A binder for the cytotoxic translational repressor of a bacterial toxin-antitoxin stability system faced a mixed chemical problem. The site set leucine-rich helices beside a strand, and bordered their nonpolar side chains with both basic and acidic groups. Covering it meant burying hydrocarbon without stranding charge. All structures here were modelled, and every effect on binding came from calculation rather than experiment.

Target sequence: MTARVLLDLNLPAFQDDLLALEVTQIRLILKTLRKVRALDWAAVYRDPGLKWEQIKGEPGLFTIRLSRACRALVVREGDAMRFVAVHADHDQTYGRK

Starting binder: MPVVRSEREAREALQLFIELARYARGTLESYEYLLSRYAERFGKPDFERIFEEALEELAEVFRER

Computed backbone of the complex, before any changes:
């Protein structure tokens, strides 16, 4: 059994990134954050939509998918998922269009 | 970097940031910083009333926590 995730959104650099996004993206991110805060850590690691992945060559630094267009850089500090940065990417094309 | 936004978009963004305060850990000061950064970066002085209303609502969230 693993601990429940605690969201940490307090880093000013992350907040600046978040505020630069369009409102529609912020809304989608909020929906994902509501999901994540209800999970324990084992569930985060296994959720195929969140795409929790370690950054190659950077121990302790991970990406998590917050929406189709947005990924965040995060670290785990104890039970906290601490958000370091978030960026909008190009939509992935995956045969849906 | 200032970004001109409509009043509607400013209200919507502020409400989303207040909603973040309901379920992420942190302090009132931390979320007041977030709103202040929004006002500095994406709003103009003529949105002052909207930001003041948002700060009052944020304080209410923390009184309820």
């Amino acid at each position: 059994m693993t601990a429940r995730v605690l969201l940490d959104l307090n880093l000013p650099a992350f907040q600046d990134d978040l505020l630069a996004l369009e409102v529609t993206q912020i809304r989608l991110i909020l929906k994902t954050l509501r999901k994540v805060r209800a999970l324990d850590w084992a569930a985060v690691y296994r959720d195929p939509g969140l795409k929790w992945e370690q950054i190659k060559g950077e121990p302790g630094l991970f990406t998590i998918r917050l929406s189709r267009a947005c990924r965040a850089l995060v670290v785990r500090e104890g039970d906290a998922m601490r958000f370091v940065a978030v960026h909008a990417d190009h939509d992935q094309t995956y045969g849906r269009k | 970097m200032p970004v001109v936004r409509s009043e509607r978009e400013a209200r919507e963004a502020l409400q989303l940031f207040i909603e973040l305060a309901r379920y992420a850990r942190g302090t009132l000061e931390s979320y007041e910083y977030l709103l202040s950064r929004y006002a500095e970066r994406f709003g103009k002085p003529d949105f002052e009333r909207i930001f003041e209303e948002a700060l009052e609502e944020l304080a209410e969230v923390f009184r309820e926590r």

The 65-residue minibinder presented two helices and their connecting loop. Each step was built on the incumbent, the best design up to that point.

Step 1, E12Q in the first helix, was predicted to be neutral and was not retained. Binder E12 had formed a salt bridge with target R27. Losing the charge had no evident cost, although the variant's placement was too uncertain to show what glutamine did.

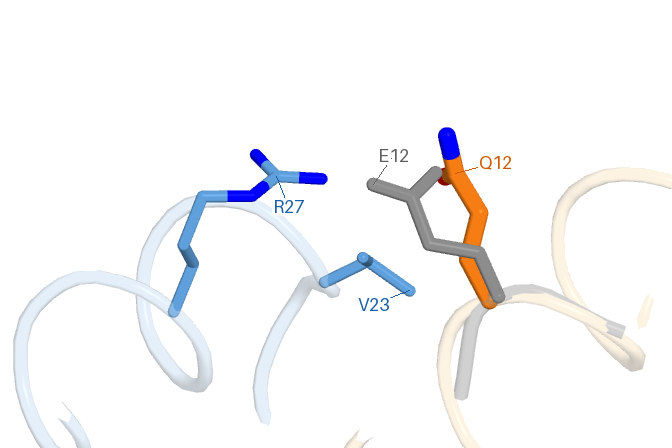
E12Q overlaid on the earlier pose near target V23 and R27, with the old side chain gray, the new one orange and target residues blue. Each close-up shows one of several predicted models, with close polar atoms joined by dashes; the text follows the consensus of the predictions, so the two can differ.

Step 2 combined Y23E with L34M and gave a better predicted binder, the new incumbent. In the first helix, Y23 had rested against target R37; glutamate formed salt bridges with both target R34 and R37, a plausible benefit beside two arginines. In the second helix, methionine kept leucine's contacts with target Q15 and L19. This step alone could not apportion the credit.

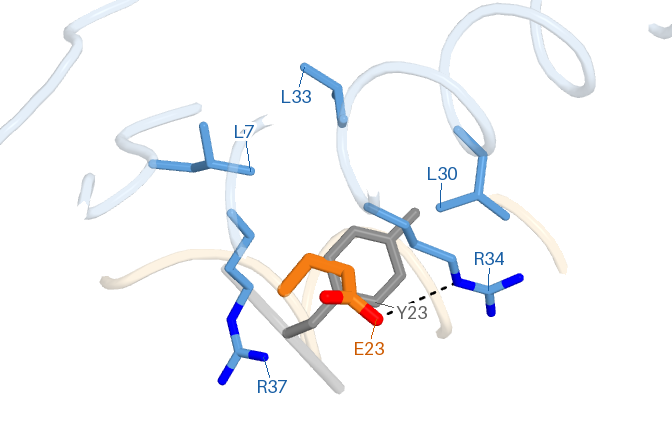
Y23E with target L33, R34 and R37.

Step 3, L16Y with R37L, ranked far lower and was discarded. Binder L16 had lain against target I26 and R27, while binder R37 had paired with target D16. The variant could not be placed reliably, so added bulk and the lost charge pair both remained possible causes.

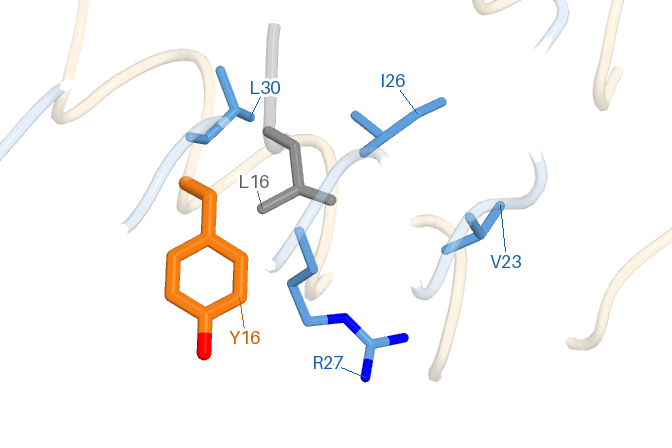
L16Y with target I26, R27 and L30.

Step 4 made L16F alone, which was predicted to be deleterious and left the incumbent standing. No dependable pose emerged, but a rigid ring may have fitted less well than leucine beside target I26 and R27.

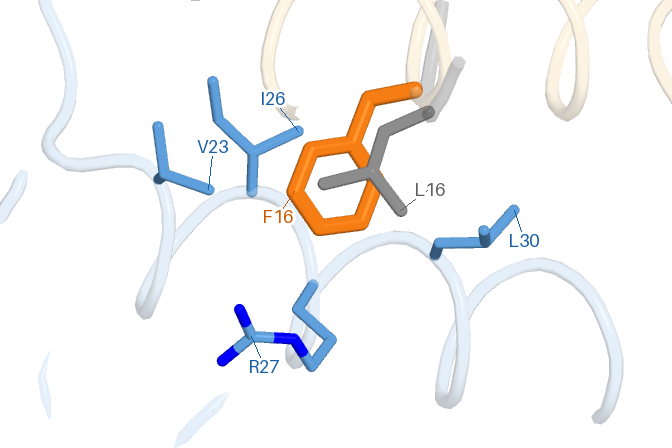
L16F overlaid on the earlier pose near target I26 and R27.

In step 5, the loop edits A24L and G26H were predicted to destabilize the complex severely and were dropped. Binder A24 had nestled against target L7 and L9, and G26 had grazed target N10. Larger residues could have crowded this approach or strained the loop, though the geometry was unresolved.

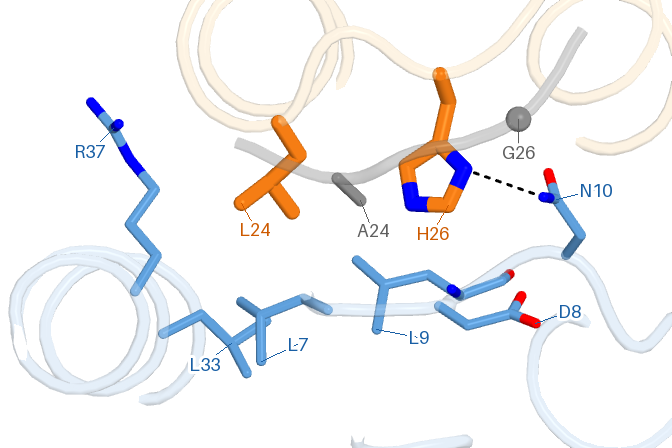
A24L and G26H with target L7, L9 and N10.

Step 6, E12L with M34I, came out far behind in the prediction and was rejected. Binder E12 had contacted target V23 and R27, and M34 had covered target Q15 and L19. Since removing the E12 charge had been tolerated, suspicion fell on leucine's nonpolar surface or isoleucine's branching near the backbone, but no trustworthy pose distinguished them.

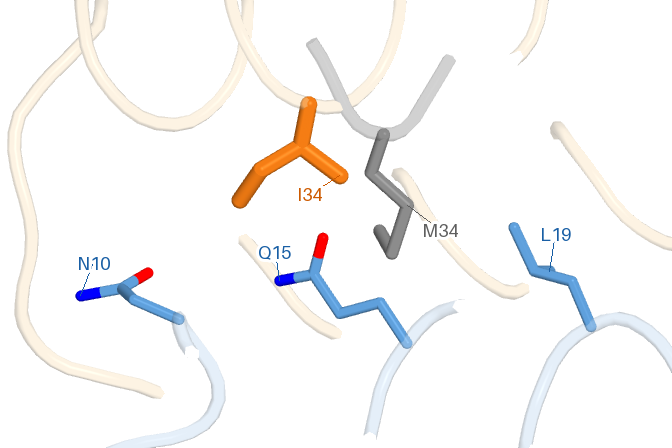
M34I with target Q15 and L19.

Step 7 paired E23T with R41Y and yielded a poorer predicted binder, which was set aside. Threonine touched target L33 and kept a backbone hydrogen bond with target R37, but surrendered both salt bridges, a likely cost. Binder R41, in the second helix, had only brushed target D16, and tyrosine found no lasting partner.

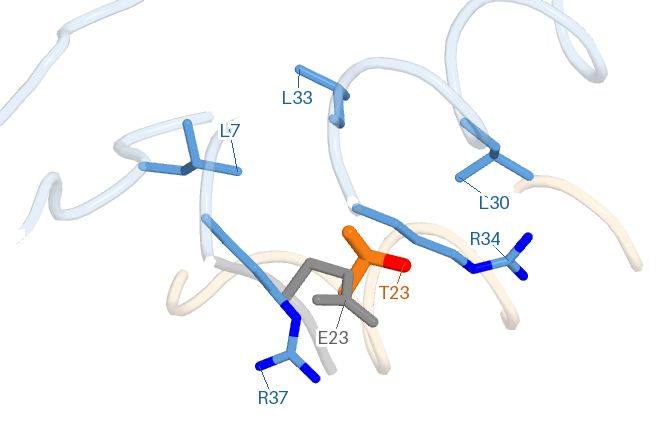
E23T with target L33, R34 and R37.

Step 8, F17H with L20Q, ranked much lower and was not kept. In the first helix, F17 had met target L18, L19 and I26, while L20 had met target L9 and L30. The binding mode became uncertain, consistent with polar groups being poorly suited to a patch of hydrocarbon.

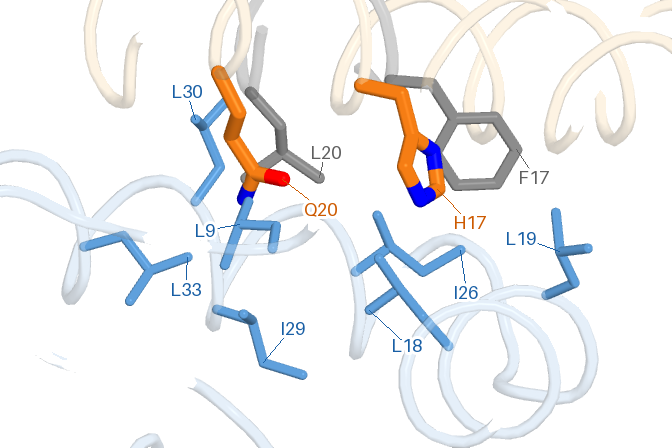
F17H and L20Q overlaid on the earlier pose near target L9, L19, I26 and L30.

Step 9, E12D with L16W, was predicted to destabilize the complex and was abandoned. Aspartate held none of glutamate's contacts steadily. Tryptophan lay against target L30 instead of I26 and R27, and binder F17 lost target I26. This suggested again that an aromatic residue fitted poorly at binder position 16, although the edits were not separated.

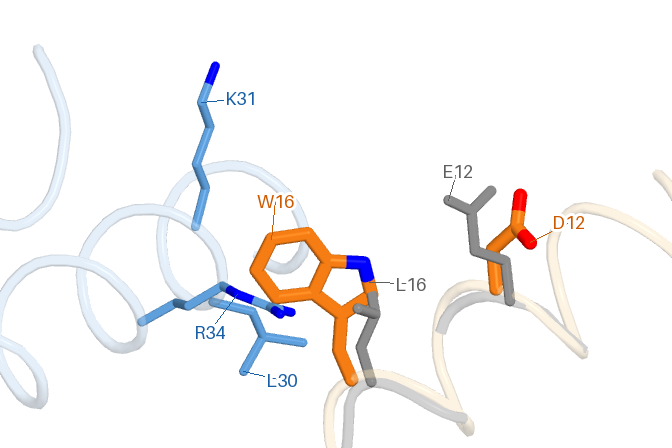
L16W and E12D near target L30, K31 and R34, with the old binder overlaid on the new pose.

Step 10, R22Y in the first helix, made a far poorer predicted binder and was discarded. Binder R22 had scarcely reached target R37, and the variant had no reliable placement. The contacts did not explain so large a loss.

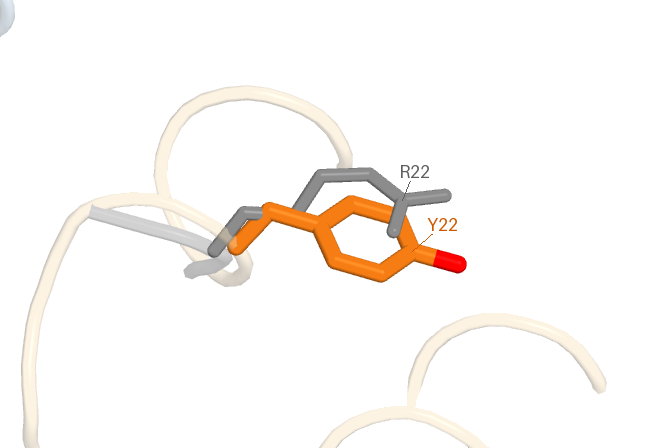
R22Y, with no target residue close enough to draw.

In step 11, E23Y with R25G came out behind in the prediction, leaving the incumbent unchanged. Tyrosine hydrogen-bonded to target R34 but could not replace the two salt bridges. In the loop, glycine preserved the backbone hydrogen bond to target L7 while losing arginine's packing and charge pairing with target D8. Either loss, or a more flexible loop, could have contributed.

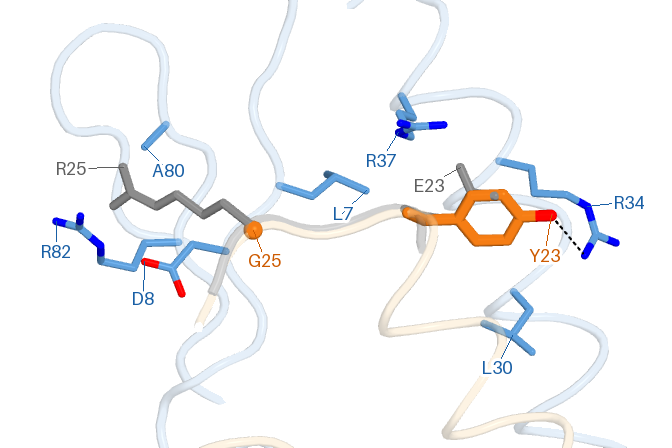
E23Y and R25G with target L7, D8, R34 and R37.

Step 12, the reversion M34L, was predicted to be beneficial and became the incumbent. Both side chains contacted target Q15 and L19, and binder R37 now also reached target L19. The less flexible leucine may have settled there more readily. Because this design differed from the start only by Y23E, the earlier gain could now be assigned to glutamate.

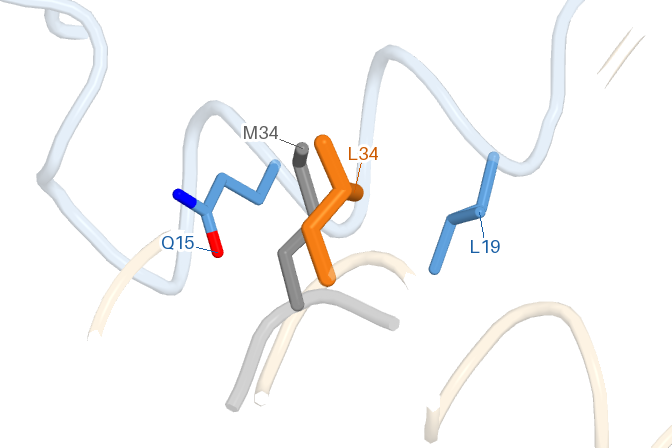
M34L with target Q15 and L19.

Step 13, A13I with Y38F, ranked higher, and both edits were carried forward. In the first helix, alanine had only skimmed target V23; isoleucine also lightly touched target I26, R27 and L30. In the second, phenylalanine stayed on target L19 without tyrosine's hydroxyl. The pose shifted, moving binder L16 onto target L30 and K31. A better nonpolar fit was plausible, but neither edit could be credited alone.

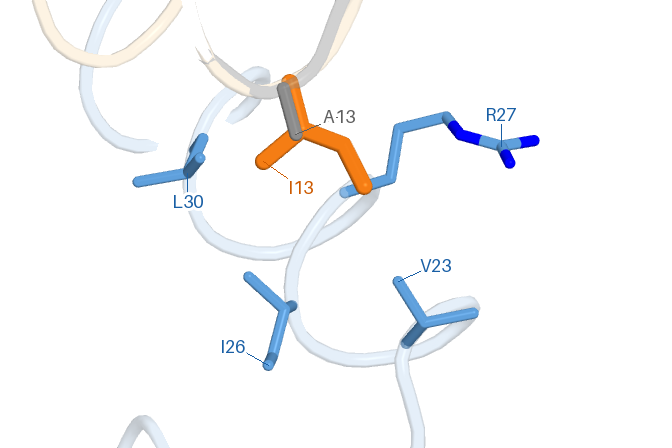
A13I near target V23, I26, R27 and L30, with the old binder overlaid on the new pose.

Step 14, E12D with R25L, ranked level with the incumbent and was not adopted. Aspartate formed a salt bridge with target R27, which glutamate now hardly reached. Leucine gave up arginine's bridges to target D8 and E77 but kept its packing on target L6 and D8 and its backbone hydrogen bonds with target L7 and N10. Those retained contacts may have mattered more than charge, unless the edits offset each other.

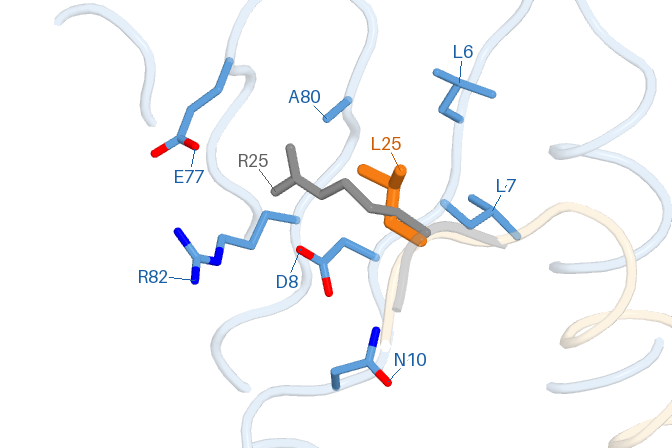
R25L with target L6, L7, D8, N10 and E77.

Step 15, E23D, was predicted to be neutral, so glutamate stayed. In the incumbent's pose E23 paired with target R4, whereas the shorter aspartate paired with target R37. This basic region apparently accepted either carboxylate.

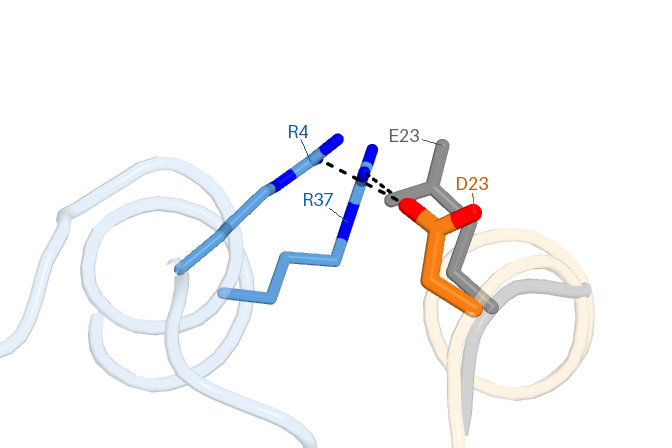
E23D with target R4 and R37.

Step 16, Y31F with R37T in the second helix, was predicted to stabilize the complex and replaced the incumbent. Phenylalanine stayed against target L9, giving up tyrosine's hydrogen bond to that backbone and its contact with target N10. Threonine kept contact with target L19 but lost the salt bridge to target D16, which now hydrogen-bonded to binder Y33. Binder F38 also gained target V23. Repacking may have outweighed the lost polar bonds, though the individual contributions were unknown.

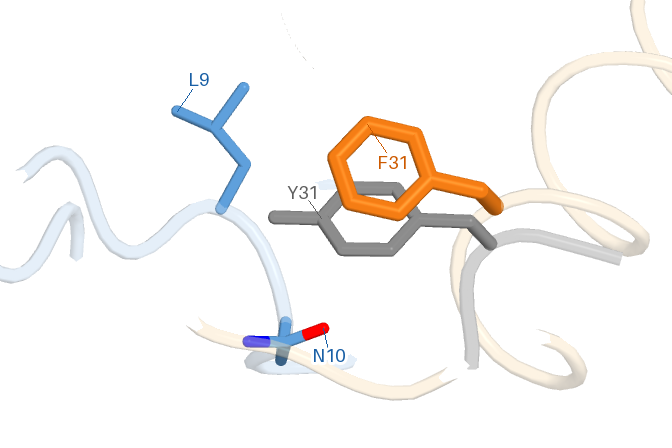
Y31F with target L9 and N10.

This design was the overall best. Carrying A13I, Y23E, Y31F, R37T and Y38F, it ranked far higher than the start and had a confidently predicted interface.

Final binder: MPVVRSEREAREILQLFIELAREARGTLESFEYLLSTFAERFGKPDFERIFEEALEELAEVFRER

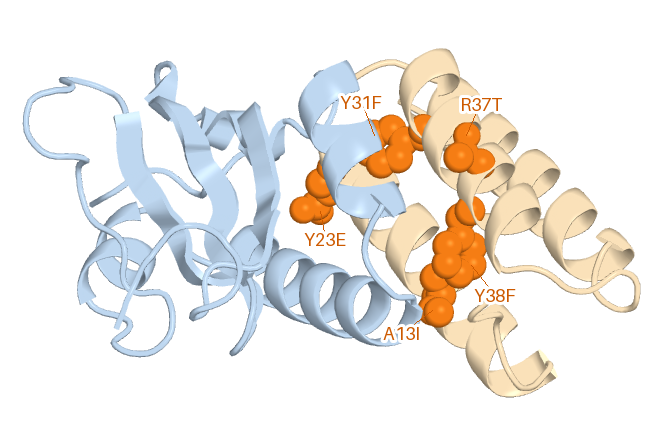
The final complex, with the target pale blue, the binder pale orange and side chains that differ from the start as orange spheres.

The predictions favored a nonpolar core with charges at its rim. Binder I13, L16, F17 and L20 lined the target helix from R27 to R34, while binder F31 covered target L9, and binder L34, F38 and F42 spanned target L19, V23 and I26. Leucine was preferred to phenylalanine at binder position 16 and to methionine at 34. The best-supported polar feature was an acid at binder position 23, facing the target's arginines. Binder E19 paired with target R34 but was never varied, and the charges at binder positions 12, 25 and 37 appeared dispensable in some combinations. In the loop, the models favored a small A24 and G26 flanking a residue 25 that bonded to the backbone of target L7 and had a side chain to lay against target D8.

They disfavored aromatic residues at binder position 16 and tyrosine at 22. On the less certain evidence of paired edits, they also counted against polar replacements at 17 and 20, isoleucine at 34, neutral residues at 23, glycine at 25 and added bulk at 24 and 26.